Biochemist: The target is a DUF3572 family protein from Ancylobacter, possibly just one domain of it, and the binder is a 64-residue minibinder.

Target: MLDPRPINRDRAEWIAIAVLGSIAKDPSRLERFLTVTGIAPRAVRVLADDERFLAGVVDYVAEDPALVAIILSELSLHPADLSMAQYALRKPKREEPSSNVVRLPIPPRRVK

Starting binder: MSEEEEFELFLRIYKELEATYKSFPPELREVVEAILEILMRKFRRMKAMRRLALRKRKKAAKAA

This is the structural model for those sequences.
């Protein structure tokens, strides 16, 4: 069955956090993650809500095919889920159609 | 994956980490403790957002 939610930042964030937890399950994997990414152990807690940190977690896994296989198996995720999370978290927030993007000349109710 | 399946996955990860992390070197134990907190904090935020969305739906339905 296709995932009915093609891009969802909340789901992407959840996947990234679950992936981080799966990395932490093995002390050798956790140590390697911190060494390769250069993240100080104390910084993990501070960075928890930072989308750049979460994107880095997913990117780290995506670059290691053996780790991808382990993570997908442990989390019962599809490769597309990981790719979607990577995409959603790495993209700078594009101007959404409903945000200040404008073909609309002026907000109709507000004067300047 | 459904929200209930995501919650069950979270509990499994949480439980496994909590059961094993004390055997880790001290620096890694601190990281796992932070990850456990991250897992719980995200879950609480999602529950809070769902509760607010349910209130808004009830309010909108009542107004209709």
């Amino acid at each position: 069955m296709l995932d009915p939610r093609p891009i969802n930042r909340d789901r992407a964030e959840w996947i990234a956090i679950a992936v981080l937890g799966s990395i932490a399950k093995d002390p050798s994997r956790l140590e390697r993650f911190l060494t390769v990414t250069g993240i100080a152990p104390r910084a993990v807690r501070v960075l928890a809500d930072d989308e750049r940190f979460l994107a880095g977690v997913v990117d780290y896994v995506a670059e290691d095919p053996a780790l991808v296989a382990i993570i997908l198996s442990e989390l019962s995720l599809h490769p597309a889920d990981l790719s979607m999370a990577q995409y959603a978290l790495r993209k700078p927030k594009r101007e959404e159609p409903s945000s200040n993007v404008v073909r609309l000349p002026i907000p109709p109710r507000r004067v300047k | 994956m459904s929200e209930e399946e995501e919650f069950e996955l979270f509990l499994r990860i949480y439980k496994e980490l909590e059961a094993t992390y004390k055997s880790f070197p001290p620096e890694l134990r601190e990281v796992v403790e932070a990850i456990l907190e991250i897992l719980m904090r995200k879950f609480r935020r999602m529950k809070a957002m769902r509760r607010l969305a349910l209130r808004k739906r009830k309010k909108a339905a009542k107004a209709a």

Where do they meet?

Structural biologist: The binder's two helices lie against a mostly helical site, where hydrophobic target residues such as Trp14, Ile17 and Leu30 mix with charged ones such as Asp10, Glu13 and Lys25. The structures are computed, so every effect on binding is a prediction rather than a measurement.

Biochemist: Call the best binder so far the reference. Does mutating its arginine 45 to tyrosine gain or lose affinity?

Structural biologist: It gains predicted affinity. The arginine only grazes target Glu13, whereas the tyrosine rests against target Asp10 and hydrogen-bonds to it. Binder Lys42 also gains a hydrogen bond to that aspartate's backbone, so a better hold on Asp10 is the likely benefit. This design becomes the reference.

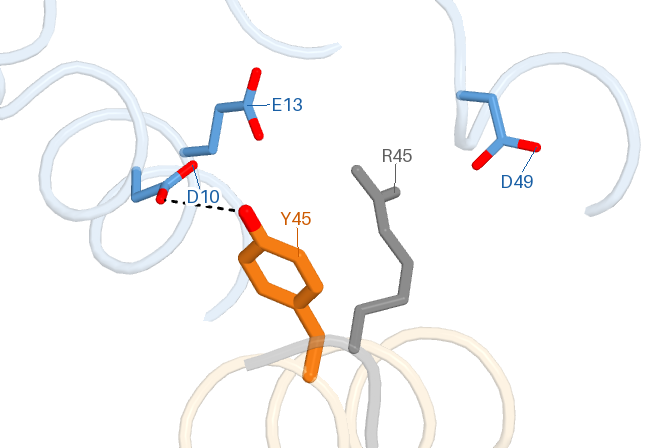
Arginine 45 to tyrosine, with the old side chain gray, the new one orange, and target Asp10, Glu13 and Asp49 blue. The close-ups each come from a single predicted structure, whose polar contacts are dashed; the description keeps to bonds found in a majority of the models.

Biochemist: Would leucine 9 to lysine, leucine 28 to phenylalanine and glutamate 30 to arginine be a gain or a loss?

Structural biologist: A predicted loss, so the reference stands. Binder position 9 trades hydrophobic contact with target Leu75 for a hydrogen bond to Ser76, the phenylalanine shifts from target Pro27 toward Leu34, and the arginine puts positive charge near target Arg42. Lost packing and repulsion could both contribute.

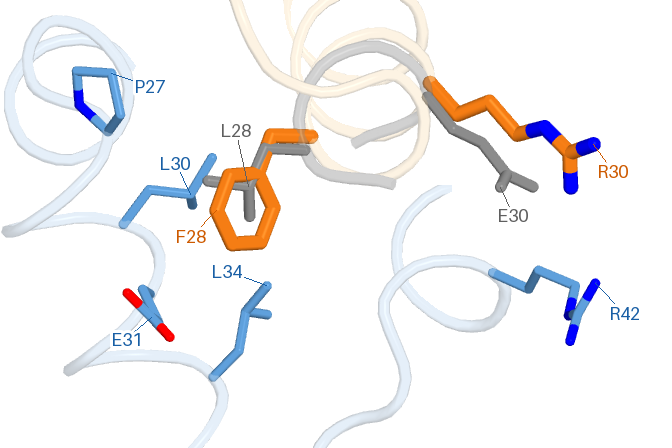
Leucine 28 to phenylalanine and glutamate 30 to arginine, with target Pro27, Leu34 and Arg42.

Biochemist: What do leucine 39 to isoleucine and alanine 64 to glutamine do to affinity?

Structural biologist: They raise it in the prediction, and both are kept. Binder position 39 still touches target Ile17, while 64 has no lasting contact. Elsewhere, binder Glu6 gains a backbone hydrogen bond with target Trp14, and binder Glu27 meets target Pro41. The binder may settle differently, but neither mutation can take sole credit.

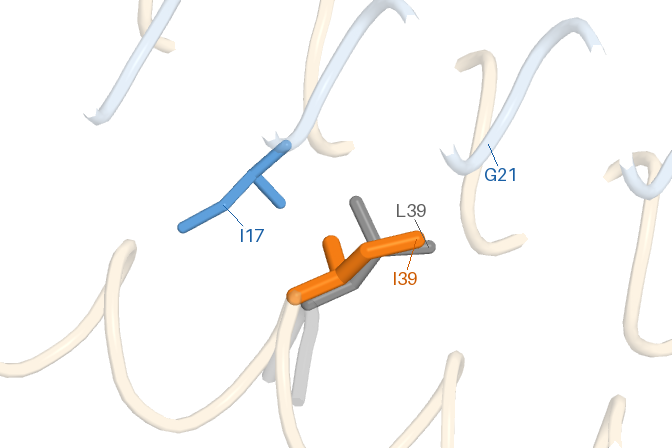
Leucine 39 to isoleucine, with target Ile17 and Gly21.

Biochemist: How does valine 31 to alanine affect the favourability of binding?

Structural biologist: It is predicted to stay about the same, and the reference keeps valine. Valine touches target Leu30, Leu34, Pro41 and Val44, while alanine reaches only Pro41. New contact between binder Ile35 and target Ala24 may compensate, though the contacts don't fully explain this tolerance.

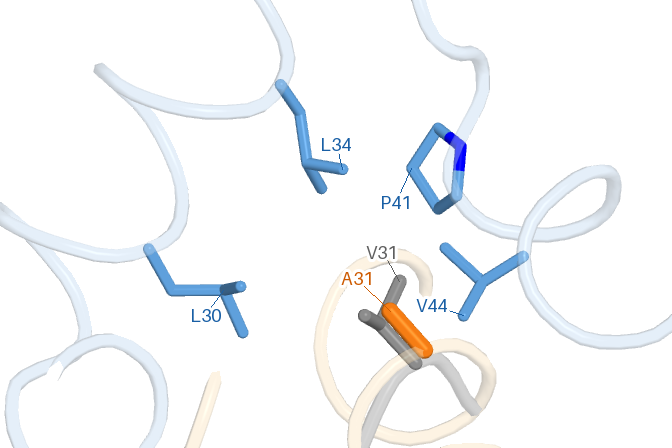
Valine 31 to alanine, with target Leu30, Leu34, Pro41 and Val44.

Biochemist: Does the leucine 9 to isoleucine design gain or lose affinity?

Structural biologist: It gains computed affinity and becomes the reference. Both side chains sit on the first helix against target Trp14 and Leu75, and binder Met1 now reaches target Ser76. Branching closer to the backbone may suit this hydrophobic patch.

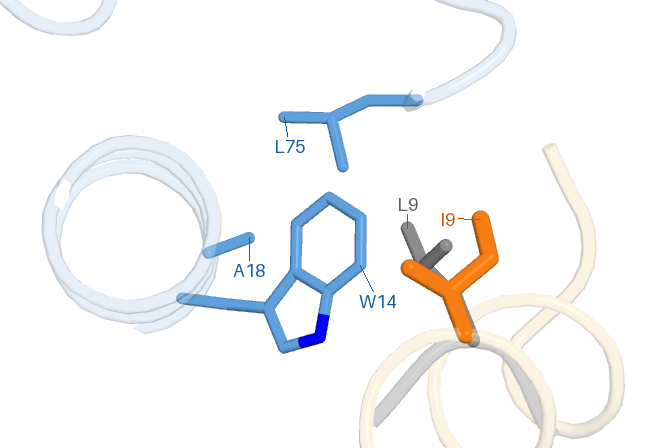
Leucine 9 to isoleucine, with target Trp14, Ala18 and Leu75.

Biochemist: Would glutamate 6 to aspartate be a gain or a loss?

Structural biologist: A modelled loss, so glutamate stays. Aspartate retains the salt bridge to target Arg11 and the contacts with Trp14, but binder Met1 leaves target Trp14 and Ser76. Perhaps holding that bridge with a shorter side chain shifts the start of the helix.

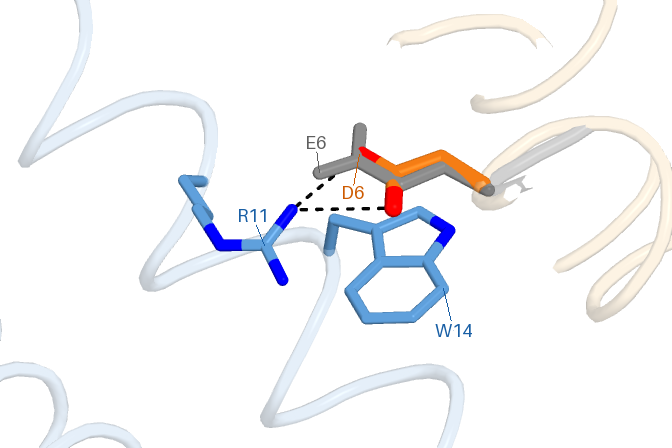
Glutamate 6 to aspartate, with target Arg11 and Trp14.

Biochemist: Tell me what isoleucine 38 to leucine and lysine 42 to arginine do to affinity.

Structural biologist: They leave predicted affinity roughly unchanged, and neither is adopted. Leucine covers target Ile17 and Ala48 as isoleucine does. Arginine preserves the salt bridges to target Asp10 and Glu13 and adds a hydrogen bond to Asp10's backbone. Binder Arg12, however, approaches the similarly charged target Lys25, possibly offsetting that.

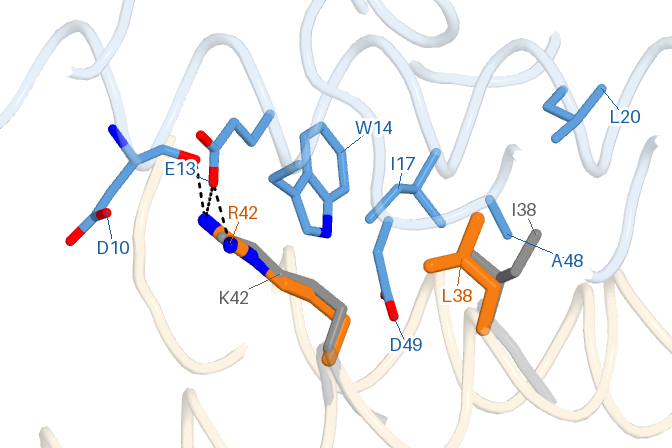
Isoleucine 38 to leucine and lysine 42 to arginine, with target Asp10, Glu13, Ile17 and Ala48.

Biochemist: How does favourability respond to glutamate 4 to alanine, phenylalanine 10 to tyrosine and lysine 42 to alanine?

Structural biologist: It goes down in the prediction, so the reference holds. Binder position 4 makes no steady contact, and tyrosine keeps phenylalanine's packing while hydrogen-bonding to target Trp14's backbone. The likelier cost is at binder position 42, where alanine cannot bridge to target Asp10 and Glu13.

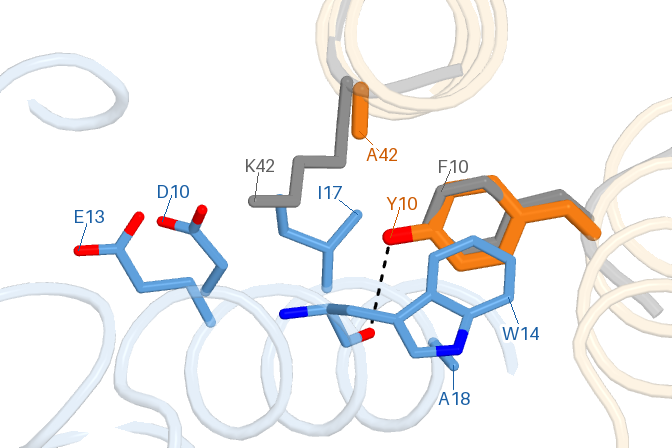
Phenylalanine 10 to tyrosine and lysine 42 to alanine, with target Asp10, Glu13 and Trp14.

Biochemist: With glutamate 37 to aspartate, lysine 42 to threonine and arginine 50 to isoleucine, is affinity gained or lost?

Structural biologist: A great deal of predicted affinity is lost, and the design is dropped. Aspartate still pairs with target Arg45, and binder position 50 stays off the interface. Threonine gives up the bridges to target Asp10 and Glu13, a plausible cause, though the other mutations may deepen the loss.

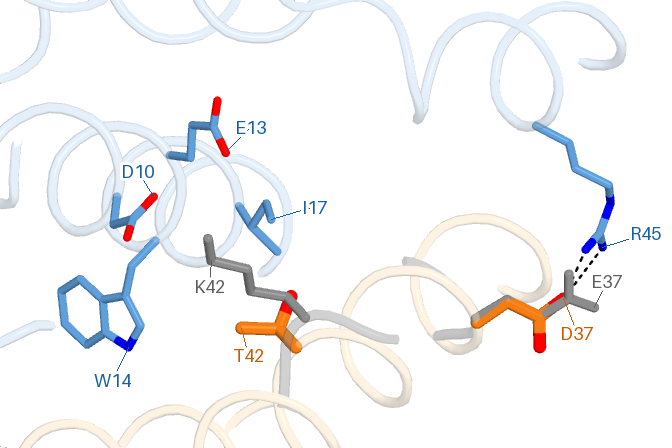
Glutamate 37 to aspartate and lysine 42 to threonine, with target Asp10, Glu13 and Arg45.

Biochemist: Would glutamate 6 to tyrosine, glutamate 30 to asparagine and tyrosine 45 to proline be a gain or a loss?

Structural biologist: A large predicted loss, so none is kept. Binder Tyr6 lies against target Arg11, Trp14 and Ile15 but forfeits the salt bridge, while position 30 remains peripheral. Proline abandons target Asp10, which also loses its bridge to binder Lys42. Lacking a backbone amide hydrogen, proline may distort the second helix too.

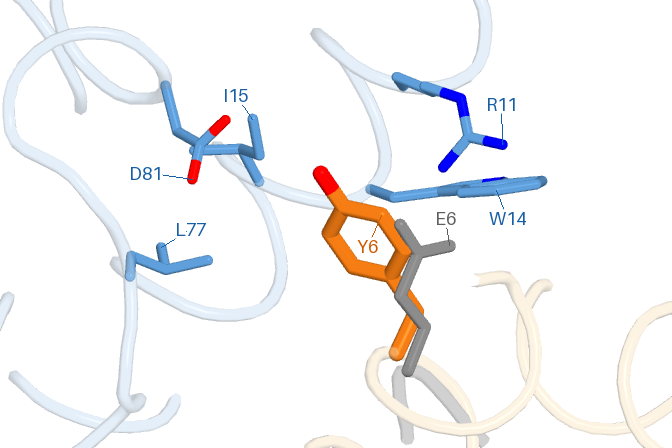
Glutamate 6 to tyrosine, with target Arg11, Trp14 and Ile15.

Biochemist: What does leucine 28 to methionine do to affinity?

Structural biologist: It lowers computed affinity, so leucine stays. Methionine keeps target Leu30 and Glu31 but exchanges Pro27 for Leu34, just as phenylalanine does. That suggests the compact, branched leucine fits better beside target Pro27.

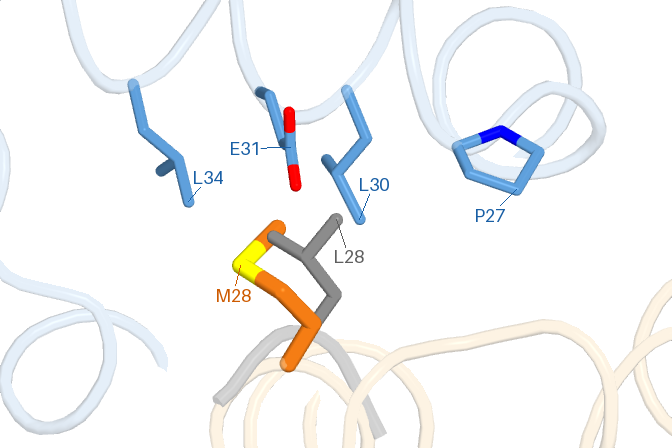
Leucine 28 to methionine, with target Pro27, Leu30, Glu31 and Leu34.

Biochemist: How is favourability affected by glutamate 3 to proline and lysine 42 to threonine?

Structural biologist: It is expected to fall, and the reference is unchanged. Binder position 3 has no stable contact either way. Threonine touches target Ile17 but loses the bridges to Asp10 and Glu13. That again points to the missing charge, although proline could also disturb the first helix.

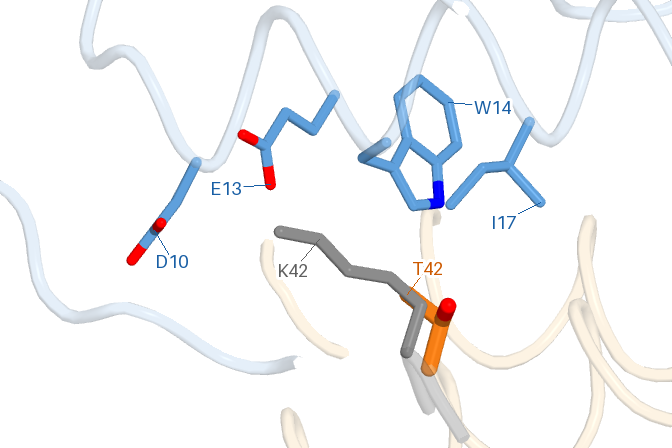
Lysine 42 to threonine, with target Asp10, Glu13 and Ile17.

Biochemist: Do methionine 1 to threonine, glutamate 4 to glutamine and glutamate 30 to serine gain or lose affinity?

Structural biologist: Neither; predicted affinity is about conserved, and the reference stays. Threonine loses methionine's contacts with target Trp14 and Ser76, while the other two positions hardly engage the target. A regained hydrogen bond from binder Tyr45 to target Asp10 may balance that.

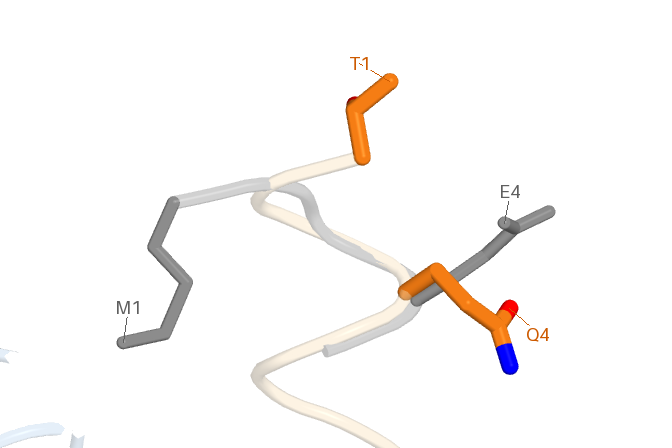
Methionine 1 to threonine and glutamate 4 to glutamine, with the old binder overlaid on the new pose.

Biochemist: Would phenylalanine 10 to leucine, isoleucine 13 to histidine and lysine 42 to arginine be a gain or a loss?

Structural biologist: A predicted gain, and all three enter the reference. Leucine keeps target Trp14 but releases Ile17 and Ala18. Histidine retains isoleucine's packing against target Ala18 and Gly21, adding hydrogen bonds to Ser22 and to the backbones of Ala18 and Ser22. Arginine again adds a bond to target Asp10's backbone. Since the earlier arginine design comes out level, histidine is a plausible contributor, but no design isolates it.

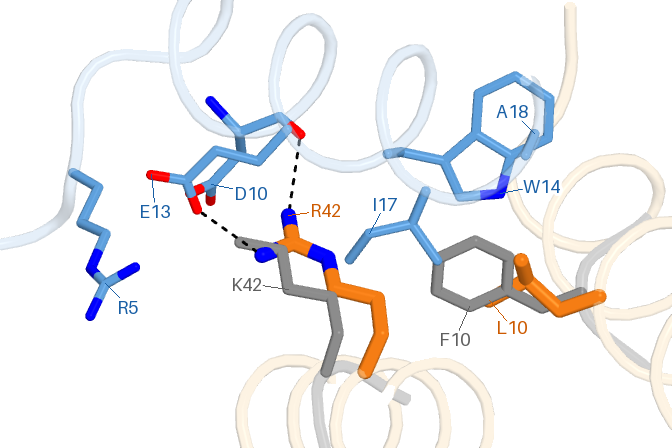
Phenylalanine 10 to leucine and lysine 42 to arginine, with target Asp10, Glu13, Trp14 and Ile17.

Biochemist: What do methionine 1 to phenylalanine, glutamate 16 to aspartate and phenylalanine 24 to methionine do to affinity?

Structural biologist: They lower modelled affinity and are set aside. The new phenylalanine keeps target Trp14 and adds Ser76, aspartate still pairs with target Lys25, and methionine in the connecting loop still meets target Pro27. These contacts don't explain the loss.

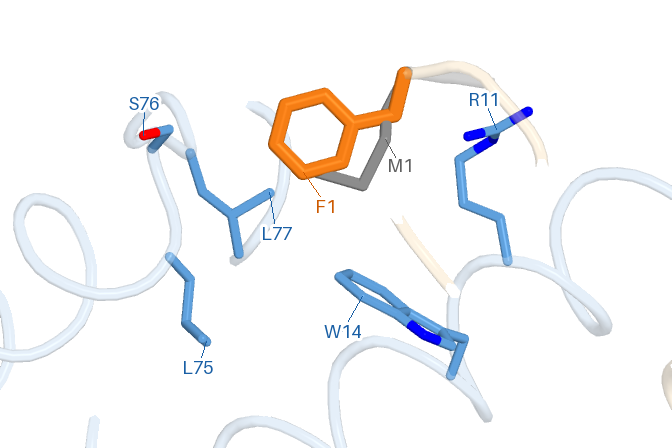
Methionine 1 to phenylalanine, with target Trp14 and Ser76.

Biochemist: How does isoleucine 39 to methionine affect the favourability of binding?

Structural biologist: It goes down in the prediction, so isoleucine stays. Either side chain only brushes target Ile17 and Gly21. The cost may be indirect: despite some new packing elsewhere, binder His13 loses its hydrogen bond and packing with target Ala18, and binder Met1 leaves target Trp14.

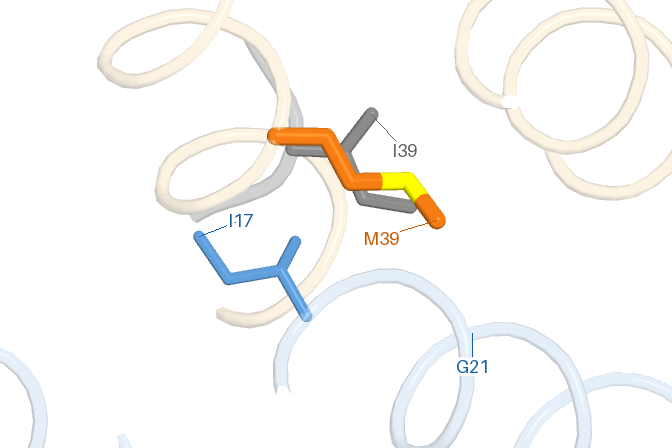
Isoleucine 39 to methionine, with target Ile17 and Gly21.

Biochemist: Which design is best overall?

Structural biologist: The one carrying Ile9, Leu10, His13, Ile39, Arg42, Tyr45 and Gln64. It is predicted to bind far better than the starting design, with a confidently modelled interface.

Final binder: MSEEEEFEILLRHYKELEATYKSFPPELREVVEAILEIIMRRFRYMKAMRRLALRKRKKAAKAQ

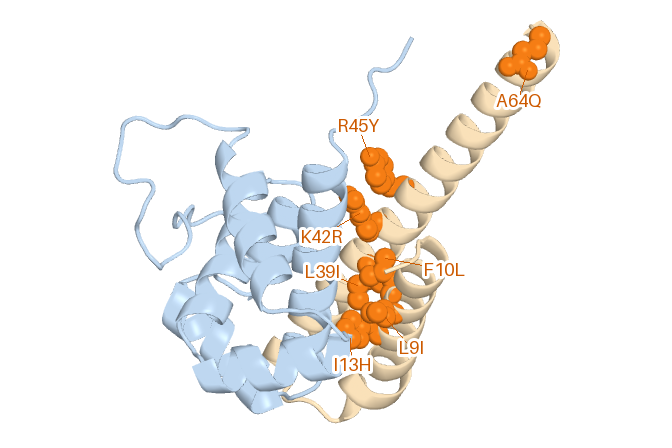
The final complex, with the target pale blue, the binder pale orange and side chains that differ from the start as orange spheres.

Biochemist: So what does this target want from a binder?

Structural biologist: The predictions favor a hydrophobic core bordered by complementary charges. Binder Ile9, Leu10 and Met46 cover target Trp14, while binder Leu28, Ile35 and Ile38 meet target Pro27, Leu20 and Ile17, respectively. Binder His13 combines packing with hydrogen bonds around target Ser22.

Target Asp10 and Glu13 appear to want a long, positive side chain at binder position 42, supported by tyrosine at 45. Binder Glu6, Glu16, Glu37 and Arg41 pair in turn with target Arg11, Lys25, Arg45 and Asp49.

On the binder, the predictions tolerate alanine at 31 but favor avoiding aspartate at 6 and methionine at 28 or 39. With less certainty, because those mutations come in groups, they also argue against a neutral residue at 42, proline at 45 and positive charge at 30.